The starting design is a nanobody (VHH) of 126 residues, docked against a DUF5675 domain-containing protein from Alteromonas. Every structure here is a computed model, and every change in binding is a prediction rather than a measurement.

Target sequence: MKLWLNRLSTDNQGTPGHLFLGPWTAHTLELPWRDNQPNISCIPAGEYPIRLVKTRKPIGGRSHLYLIENVPGRTSILFHAGTFAGNKDEGFKTSVLGCVLTGYRTGSYQNQRAIFDTRRAVGDMLAILGGKPSTLIITNGWEKTHD

Starting nanobody: QVQLQESGGGLVMTGGSLRLSCAVSGRISSSLVMAWFRQAPGKEREFVSGMTWRTGTSYSADSVKDRFTISRDKTKNTVYLQMNSLKPEDTAVYYCAANVPTEYTEKGGYSSYNYWGQGTQVTVSS

Here is the predicted structure of the unmutated complex.
Amino acid sequence: MKLWLNRLSTDNQGTPGHLFLGPWTAHTLELPWRDNQPNISCIPAGEYPIRLVKTRKPIGGRSHLYLIENVPGRTSILFHAGTFAGNKDEGFKTSVLGCVLTGYRTGSYQNQRAIFDTRRAVGDMLAILGGKPSTLIITNGWEKTHD
Amino acid sequence: QVQLQESGGGLVMTGGSLRLSCAVSGRISSSLVMAWFRQAPGKEREFVSGMTWRTGTSYSADSVKDRFTISRDKTKNTVYLQMNSLKPEDTAVYYCAANVPTEYTEKGGYSSYNYWGQGTQVTVSS
Repeated sequence: MKLWLNRLSTDNQGTPGHLFLGPWTAHTLELPWRDNQPNISCIPAGEYPIRLVKTRKPIGGRSHLYLIENVPGRTSILFHAGTFAGNKDEGFKTSVLGCVLTGYRTGSYQNQRAIFDTRRAVGDMLAILGGKPSTLIITNGWEKTHD
Repeated sequence: QVQLQESGGGLVMTGGSLRLSCAVSGRISSSLVMAWFRQAPGKEREFVSGMTWRTGTSYSADSVKDRFTISRDKTKNTVYLQMNSLKPEDTAVYYCAANVPTEYTEKGGYSSYNYWGQGTQVTVSS
């Protein structure tokens, strides 16, 4: 199975995107693109293997989450629940340091871009993948594929 | 337990080249993640280039993308940073760093670089 994450834009309030897994779709929210800097940036566009891992403590109510593998210079990049992915250096809030927030709704909360219904969206993604290894393709929608 | 030792720094003219080496010793896990960072006087330490040990998959920061290349030699347990077309802006202490994720306990994709070399000075003169 393949997941496709198409990012729409990137700014100090995060990098919103759409996640596709066959007929199933969701929204995503990641940190701003800041040159793959650890704990500051979303990860580079590209193709990544993903697999189910067990976390030591639950994250967003779950101990089994999908890990994005082979990210150069990054570790522990998971799909999980949360609300914000803003640039802390500019005073915005973040629930992540590189992970992909996955949810069914987007909007504004506390005057910042936010993602909602994330526990349910992550649960549905996990159920569809069934614990099997998969492939993630990330594209930056602001970049033309022919340029 | 991983130990890191950099070498290869020095003084070089603008437009010149250097190759930094980072000797990696101790317990080398297949999940080892490596990076080069640099810190210029009065500035925050910044990411330069990173890679996965197992596959060699790499990324270099945009400011150095066409000039710096990270690589490794598994037989010598060594990570390299090939630095070409050097500019005065590249003057900094360069650090080799490593992360070994053994448990997925970090919230939000936290990359904890727990192992650092001593740093090696690179000075690029006009």

Residues are numbered sequentially along each chain, not by an antibody scheme. The nanobody sits mostly on target loops. Its CDR3 runs along the target's T75 and S76, makes backbone hydrogen bonds with the stretch from L97 to C99, and reaches across to R56 and the strand residues V53, T55 and L67. CDR2 meets the target's N70 and P72, with binder Y59 lying among target W33, D35, N36 and P44. The framework residues F37 and F47 rest against the target's P38.

Each candidate is built on the baseline, meaning the best design so far, and compared with it.

The first candidate swaps Y to R at position 110, in CDR3. Once this variant is adopted, the binder is predicted to bind much more tightly. The tyrosine lies against target N39 and L97. The arginine gives up N39, keeps L97, which its long aliphatic stem can cover, and gains a backbone hydrogen bond to target T75. No salt bridge appears, so the gain may come from how the loop settles rather than from the charge. This becomes the baseline.

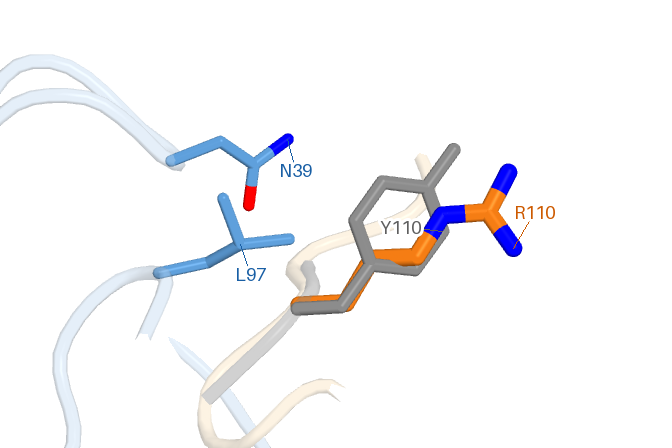
Y to R at position 110 beside target N39 and L97, with the old side chain gray, the new one orange and target residues blue. Dashes in these pictures mark polar contacts in a single prediction; a bond that most other predictions lack is treated as absent in the text.

Next is Y to F at position 59, in CDR2. Swapped into the baseline, the change severely impairs predicted binding, and the model cannot place the binder reliably. The tyrosine touches target W33, D35, N36, P44 and P72 and hydrogen-bonds to D35. Phenylalanine lacks only the hydroxyl, which suggests that this bond helps anchor the ring. Y59 stays.

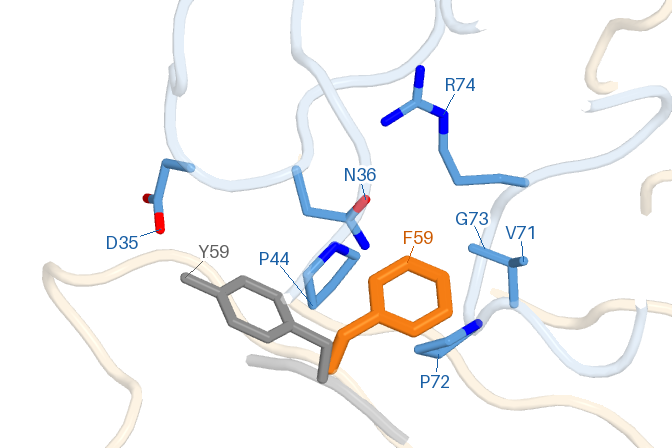
Y to F at position 59, laid onto the baseline pose near target D35, N36, P44 and P72.

A CDR2 pair follows: T to M at position 52 and R to Y at position 54. Predicted engagement falls far below the baseline, with no dependable docking. Binder T52 hydrogen-bonds to target N70, and methionine is longer and has no hydroxyl to offer. Binder R54 has no lasting contact in this baseline. That makes position 52 the more obvious suspect, but the effects are not separated, and both swaps are dropped.

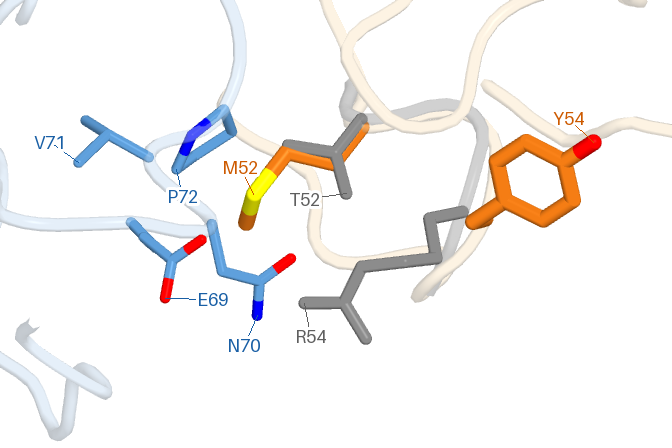
T to M at position 52 and R to Y at position 54, laid onto the baseline pose near target E69, N70, V71 and P72.

Another candidate combines T to A at position 57, G to R at position 109 and S to P at position 112. With these adopted, the binder is expected to bind far more loosely, and its placement is uncertain. In the baseline, binder T57 hydrogen-bonds to target N70, G109 pairs its backbone with target S76, and S112 only grazes target T75. Alanine cannot make that side-chain bond, arginine may crowd the close backbone approach, and proline restricts the loop. Any of these could be responsible, and none is kept.

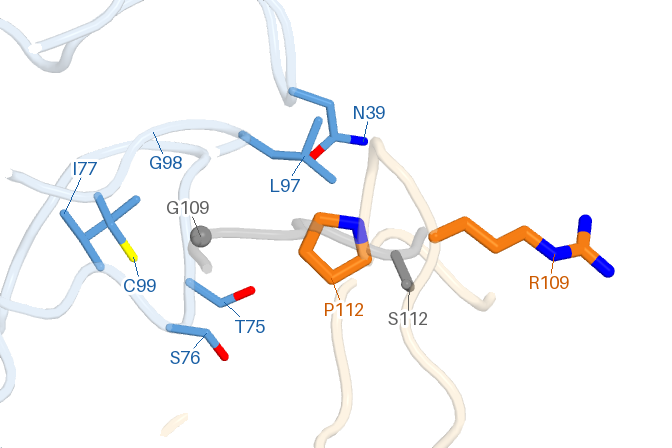
G to R at position 109 and S to P at position 112, laid onto the baseline pose near target T75, S76 and L97.

Next come T to I at position 57, G to I at position 108 and R to Q at position 110. Swapped in together, they greatly weaken predicted binding and leave no trustworthy pose. Binder G108 bonds backbone to backbone with target L97, G98 and C99, where a branched side chain may not fit. Isoleucine at 57 removes the hydroxyl facing target N70, and glutamine shortens the side chain lying on target L97. The blame cannot be divided, and the baseline stands.

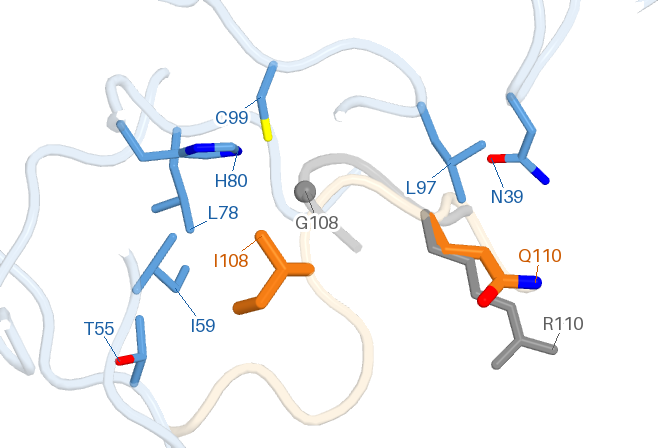
G to I at position 108 and R to Q at position 110, with target N39, H80, L97 and C99.

The next candidate has T to S at position 55 and Y to F at position 104. Predicted engagement is far lower, again without a reliable pose. Binder T55, in CDR2, touches and hydrogen-bonds to target N70. Binder Y104, in CDR3, lies on the target's V53, T55, L67 and S76. The swaps remove just a methyl and a hydroxyl, and the contacts do not show why so little costs so much. Neither is kept.

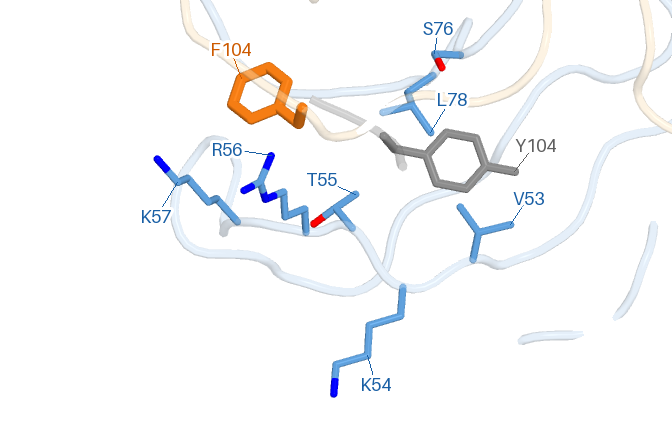
Y to F at position 104, laid onto the baseline pose near target V53, T55, R56 and S76.

Then come T to S at position 52 and P to A at position 101. Once they are adopted, modelled binding is much looser and the binder finds no convincing position. Serine could still hydrogen-bond to target N70, but it lacks threonine's methyl. Binder P101 rests on target T75, and alanine offers less surface and less loop rigidity. Either loss might matter, and the baseline is unchanged.

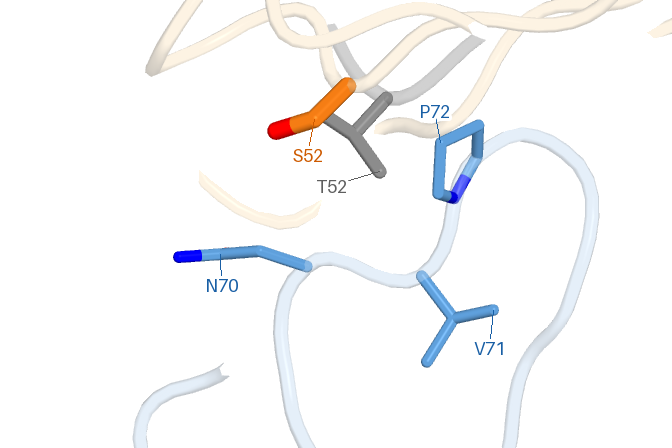
T to S at position 52, with target N70, V71 and P72.

Another candidate carries R to K at position 54, Y to W at position 59 and Y to E at position 104. In the baseline, these swaps sharply impair predicted binding and leave the docking unresolved. Lysine keeps the charge of a residue with no stable contact. Tryptophan, however, is bulkier than Y59 and lacks its hydroxyl for target D35, while glutamate puts a charge against the nonpolar target V53 and L67. The tyrosine swaps are the likelier causes, and the set is dropped.

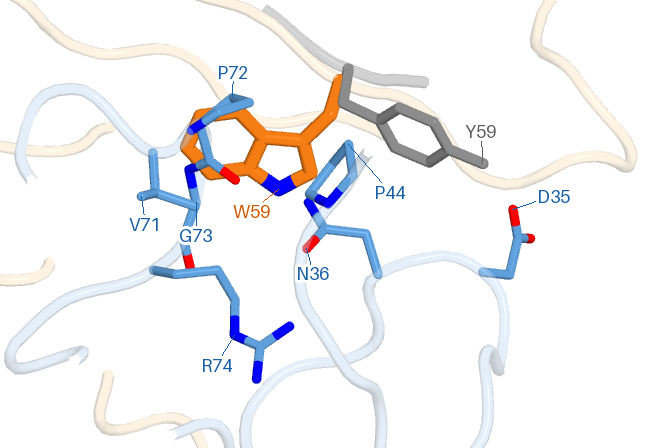
Y to W at position 59, laid onto the baseline pose near target D35, N36, P44 and P72.

Next are Y to D at position 59, K to G at position 107 and S to V at position 112. Predicted engagement is greatly reduced, and the binder docks differently. Binder D59 now meets target M1, K2 and W4, and V112 lies on target H18, F20 and T25. Position 107 loses its backbone bond to target L97. Aspartate removes the ring and would face the like-charged target D35, which plausibly disfavors the original site, though the swap is not tested alone. The baseline stays.

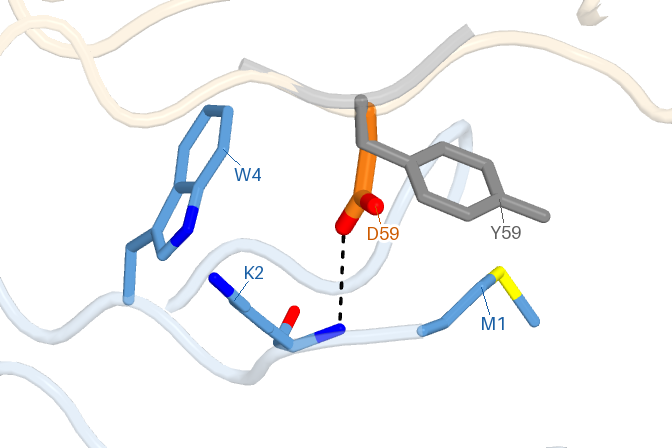
Y to D at position 59, with the baseline binder laid onto the candidate's pose near target M1, K2 and W4.

The following candidate changes CDR2 with G to P at position 50, T to F at position 57 and Y to E at position 59. With these adopted, the binder is predicted to bind more loosely, and it again moves. Binder G50 barely reaches target P72 and G73 in the baseline, whereas P50 lies on target F20. F57 meets target W4, N6 and F20, and E59 meets W4. These new contacts apparently do not repay the loss of those around target D35 and N70. None of the swaps is kept.

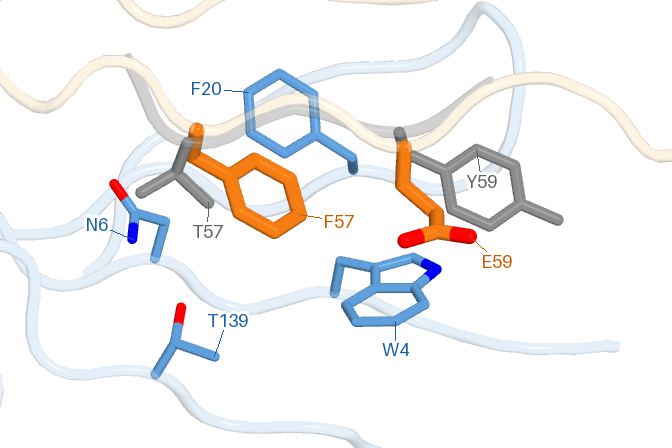
Y to E at position 59 and T to F at position 57, with the baseline binder laid onto the candidate's pose near target W4, N6 and F20.

Y to L at position 104 is tried alone. Swapped into the baseline, it strongly impairs predicted binding, and no credible pose emerges. Leucine is hydrophobic but is shorter than tyrosine and has neither ring nor hydroxyl. Nonpolar character alone therefore seems insufficient beside target V53, T55, L67 and S76. Y104 stays.

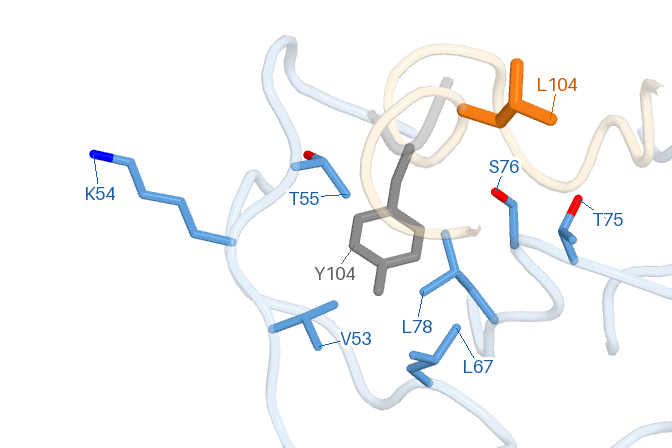
Y to L at position 104, with target V53, T55, L67 and S76.

The next candidate pairs N to I at position 99 with K to G at position 107, both in CDR3. Predicted engagement improves on the baseline. Binder I99 gives up asparagine's hydrogen bond to target T75 but still rests against it, which may suit the threonine's methyl group. G107 no longer bonds to target L97. Elsewhere, binder T105 gains target L78, Y104 leaves target S76, and G108 loses its backbone bonds to target G98 and C99. The loop seems to resettle, perhaps helped by glycine's flexibility, but neither swap can be credited alone. Both enter the baseline.

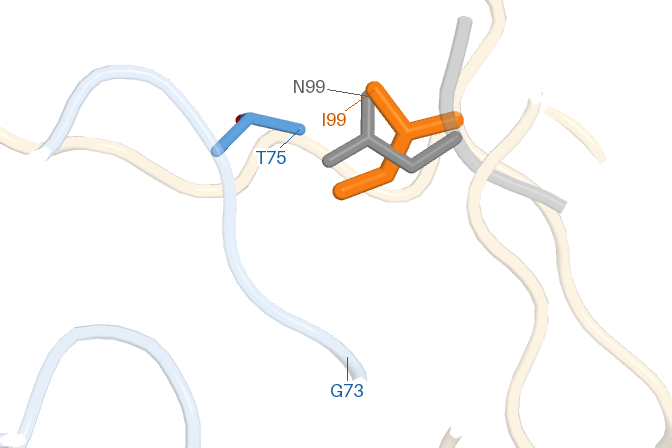
N to I at position 99, with target G73 and T75.

Next is E to R at position 103, in CDR3. Once it is adopted, the binder is expected to bind far more loosely, with no secure placement. Binder E103 forms a salt bridge with target R56 in the starting design but has no persistent contact in this baseline, so no lost bond explains the result. Repulsion between the new arginine and R56 is one possibility. E103 stays.

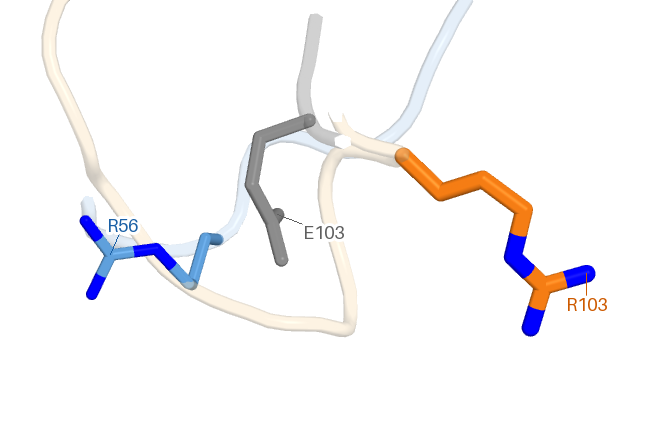
E to R at position 103, laid onto the baseline pose near target R56.

Y to F at position 59 is then tried on the current baseline. The swap impairs predicted binding. This time the pose holds, and the ring still touches target W33, D35, N36, P44 and P72. The only contact it loses is the hydrogen bond to D35, good evidence that the hydroxyl contributes beyond the ring's packing. Tyrosine is retained.

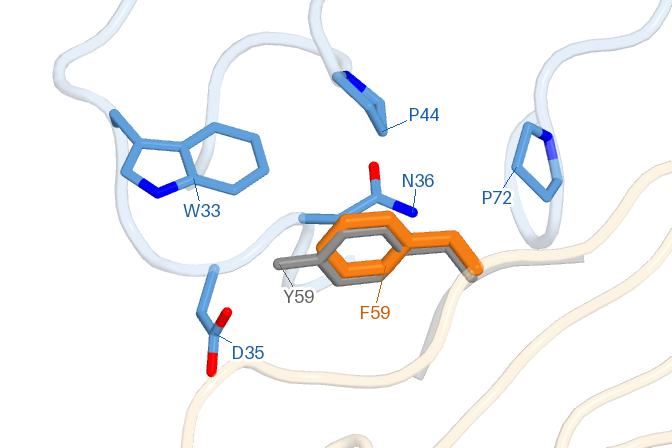
Y to F at position 59, with target W33, D35, N36, P44 and P72.

Another CDR3 pair is Y to F at position 104 and T to N at position 105. Predicted engagement drops far below the baseline. Binder Y104 has no steady contact at this stage, while F104 settles on target V53 and L67. However, binder T105 sits against target S76 and L78, and N105 only brushes target T55, R56, I59 and S76. Binder G109 also loses its backbone bond to S76. The ring's new contacts may come at the expense of the loop's fit, though either swap could be the cause. Both are dropped.

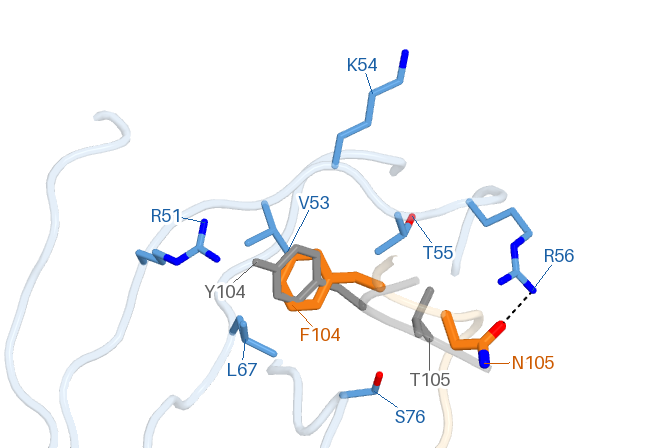
Y to F at position 104 and T to N at position 105, with target V53, R56, L67 and S76.

A candidate spanning the CDRs has S to D at position 30, T to N at position 57 and V to Y at position 100. With these adopted, the binder is predicted to bind more tightly. Positions 30 and 100 make no lasting target contact before or after. Binder T57 touches only target P72 in this baseline, whereas N57 lies against target N70 and hydrogen-bonds to its backbone, a job that suits an amide. Binder E106 also gains a salt bridge with target R56. N57 offers the most direct explanation, but indirect effects of the other swaps cannot be excluded. All are carried forward.

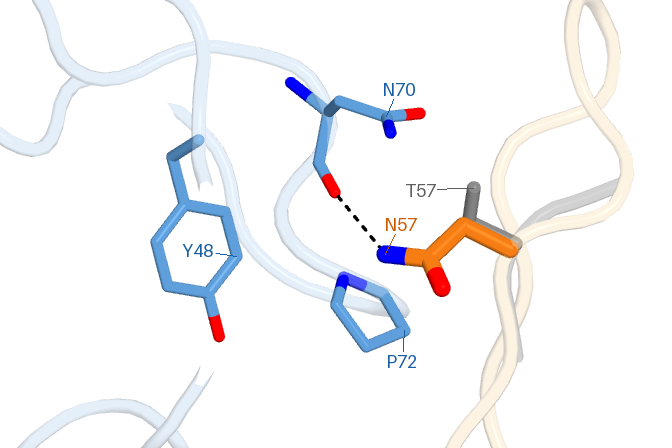
T to N at position 57, with target Y48, N70 and P72.

That candidate is the best overall, with a confidently modelled interface and far better predicted binding than the start. It differs from the start by D30, N57, I99, Y100, G107 and R110.

Final nanobody: QVQLQESGGGLVMTGGSLRLSCAVSGRISDSLVMAWFRQAPGKEREFVSGMTWRTGNSYSADSVKDRFTISRDKTKNTVYLQMNSLKPEDTAVYYCAAIYPTEYTEGGGRSSYNYWGQGTQVTVSS

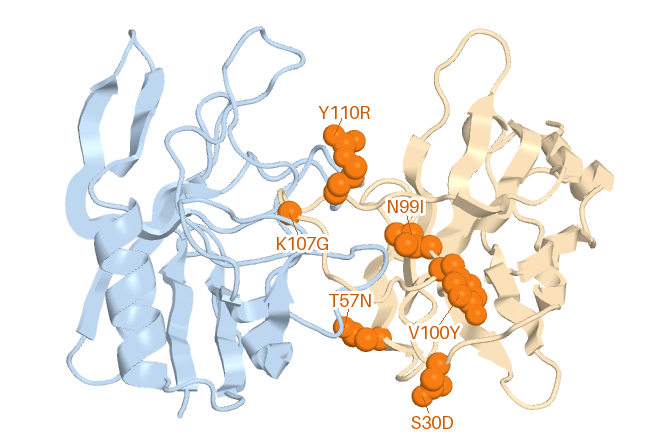
The final complex, with the target pale blue, the binder pale orange and side chains that differ from the start as orange spheres.

Against this target, the predictions favor a polar CDR2 and a CDR3 that fits closely through its backbone. Binder position 59 wants tyrosine, with its ring among target W33, N36, P44 and P72 and its hydroxyl on D35. Target N70 is best served by compact hydrogen-bonding side chains: threonine at binder positions 52 and 55, and asparagine at 57. The framework's F37 and F47 cover target P38, though neither is varied here.

In CDR3, the clearest gain is arginine at 110, lying on target L97. The favored loop also has isoleucine at 99 against target T75, tyrosine at 104, threonine at 105 against target S76 and L78, and glutamate at 106 facing target R56. Glycines at 108 and 109 bond through the backbone to target L97 and S76.

The predictions disfavor replacing either Y59 or Y104, even conservatively, and putting a positive charge at 103. On the weaker evidence of combined swaps, they also disfavor bulk at 108 or 109, acids at 59, and nonpolar replacements for the residues facing target N70.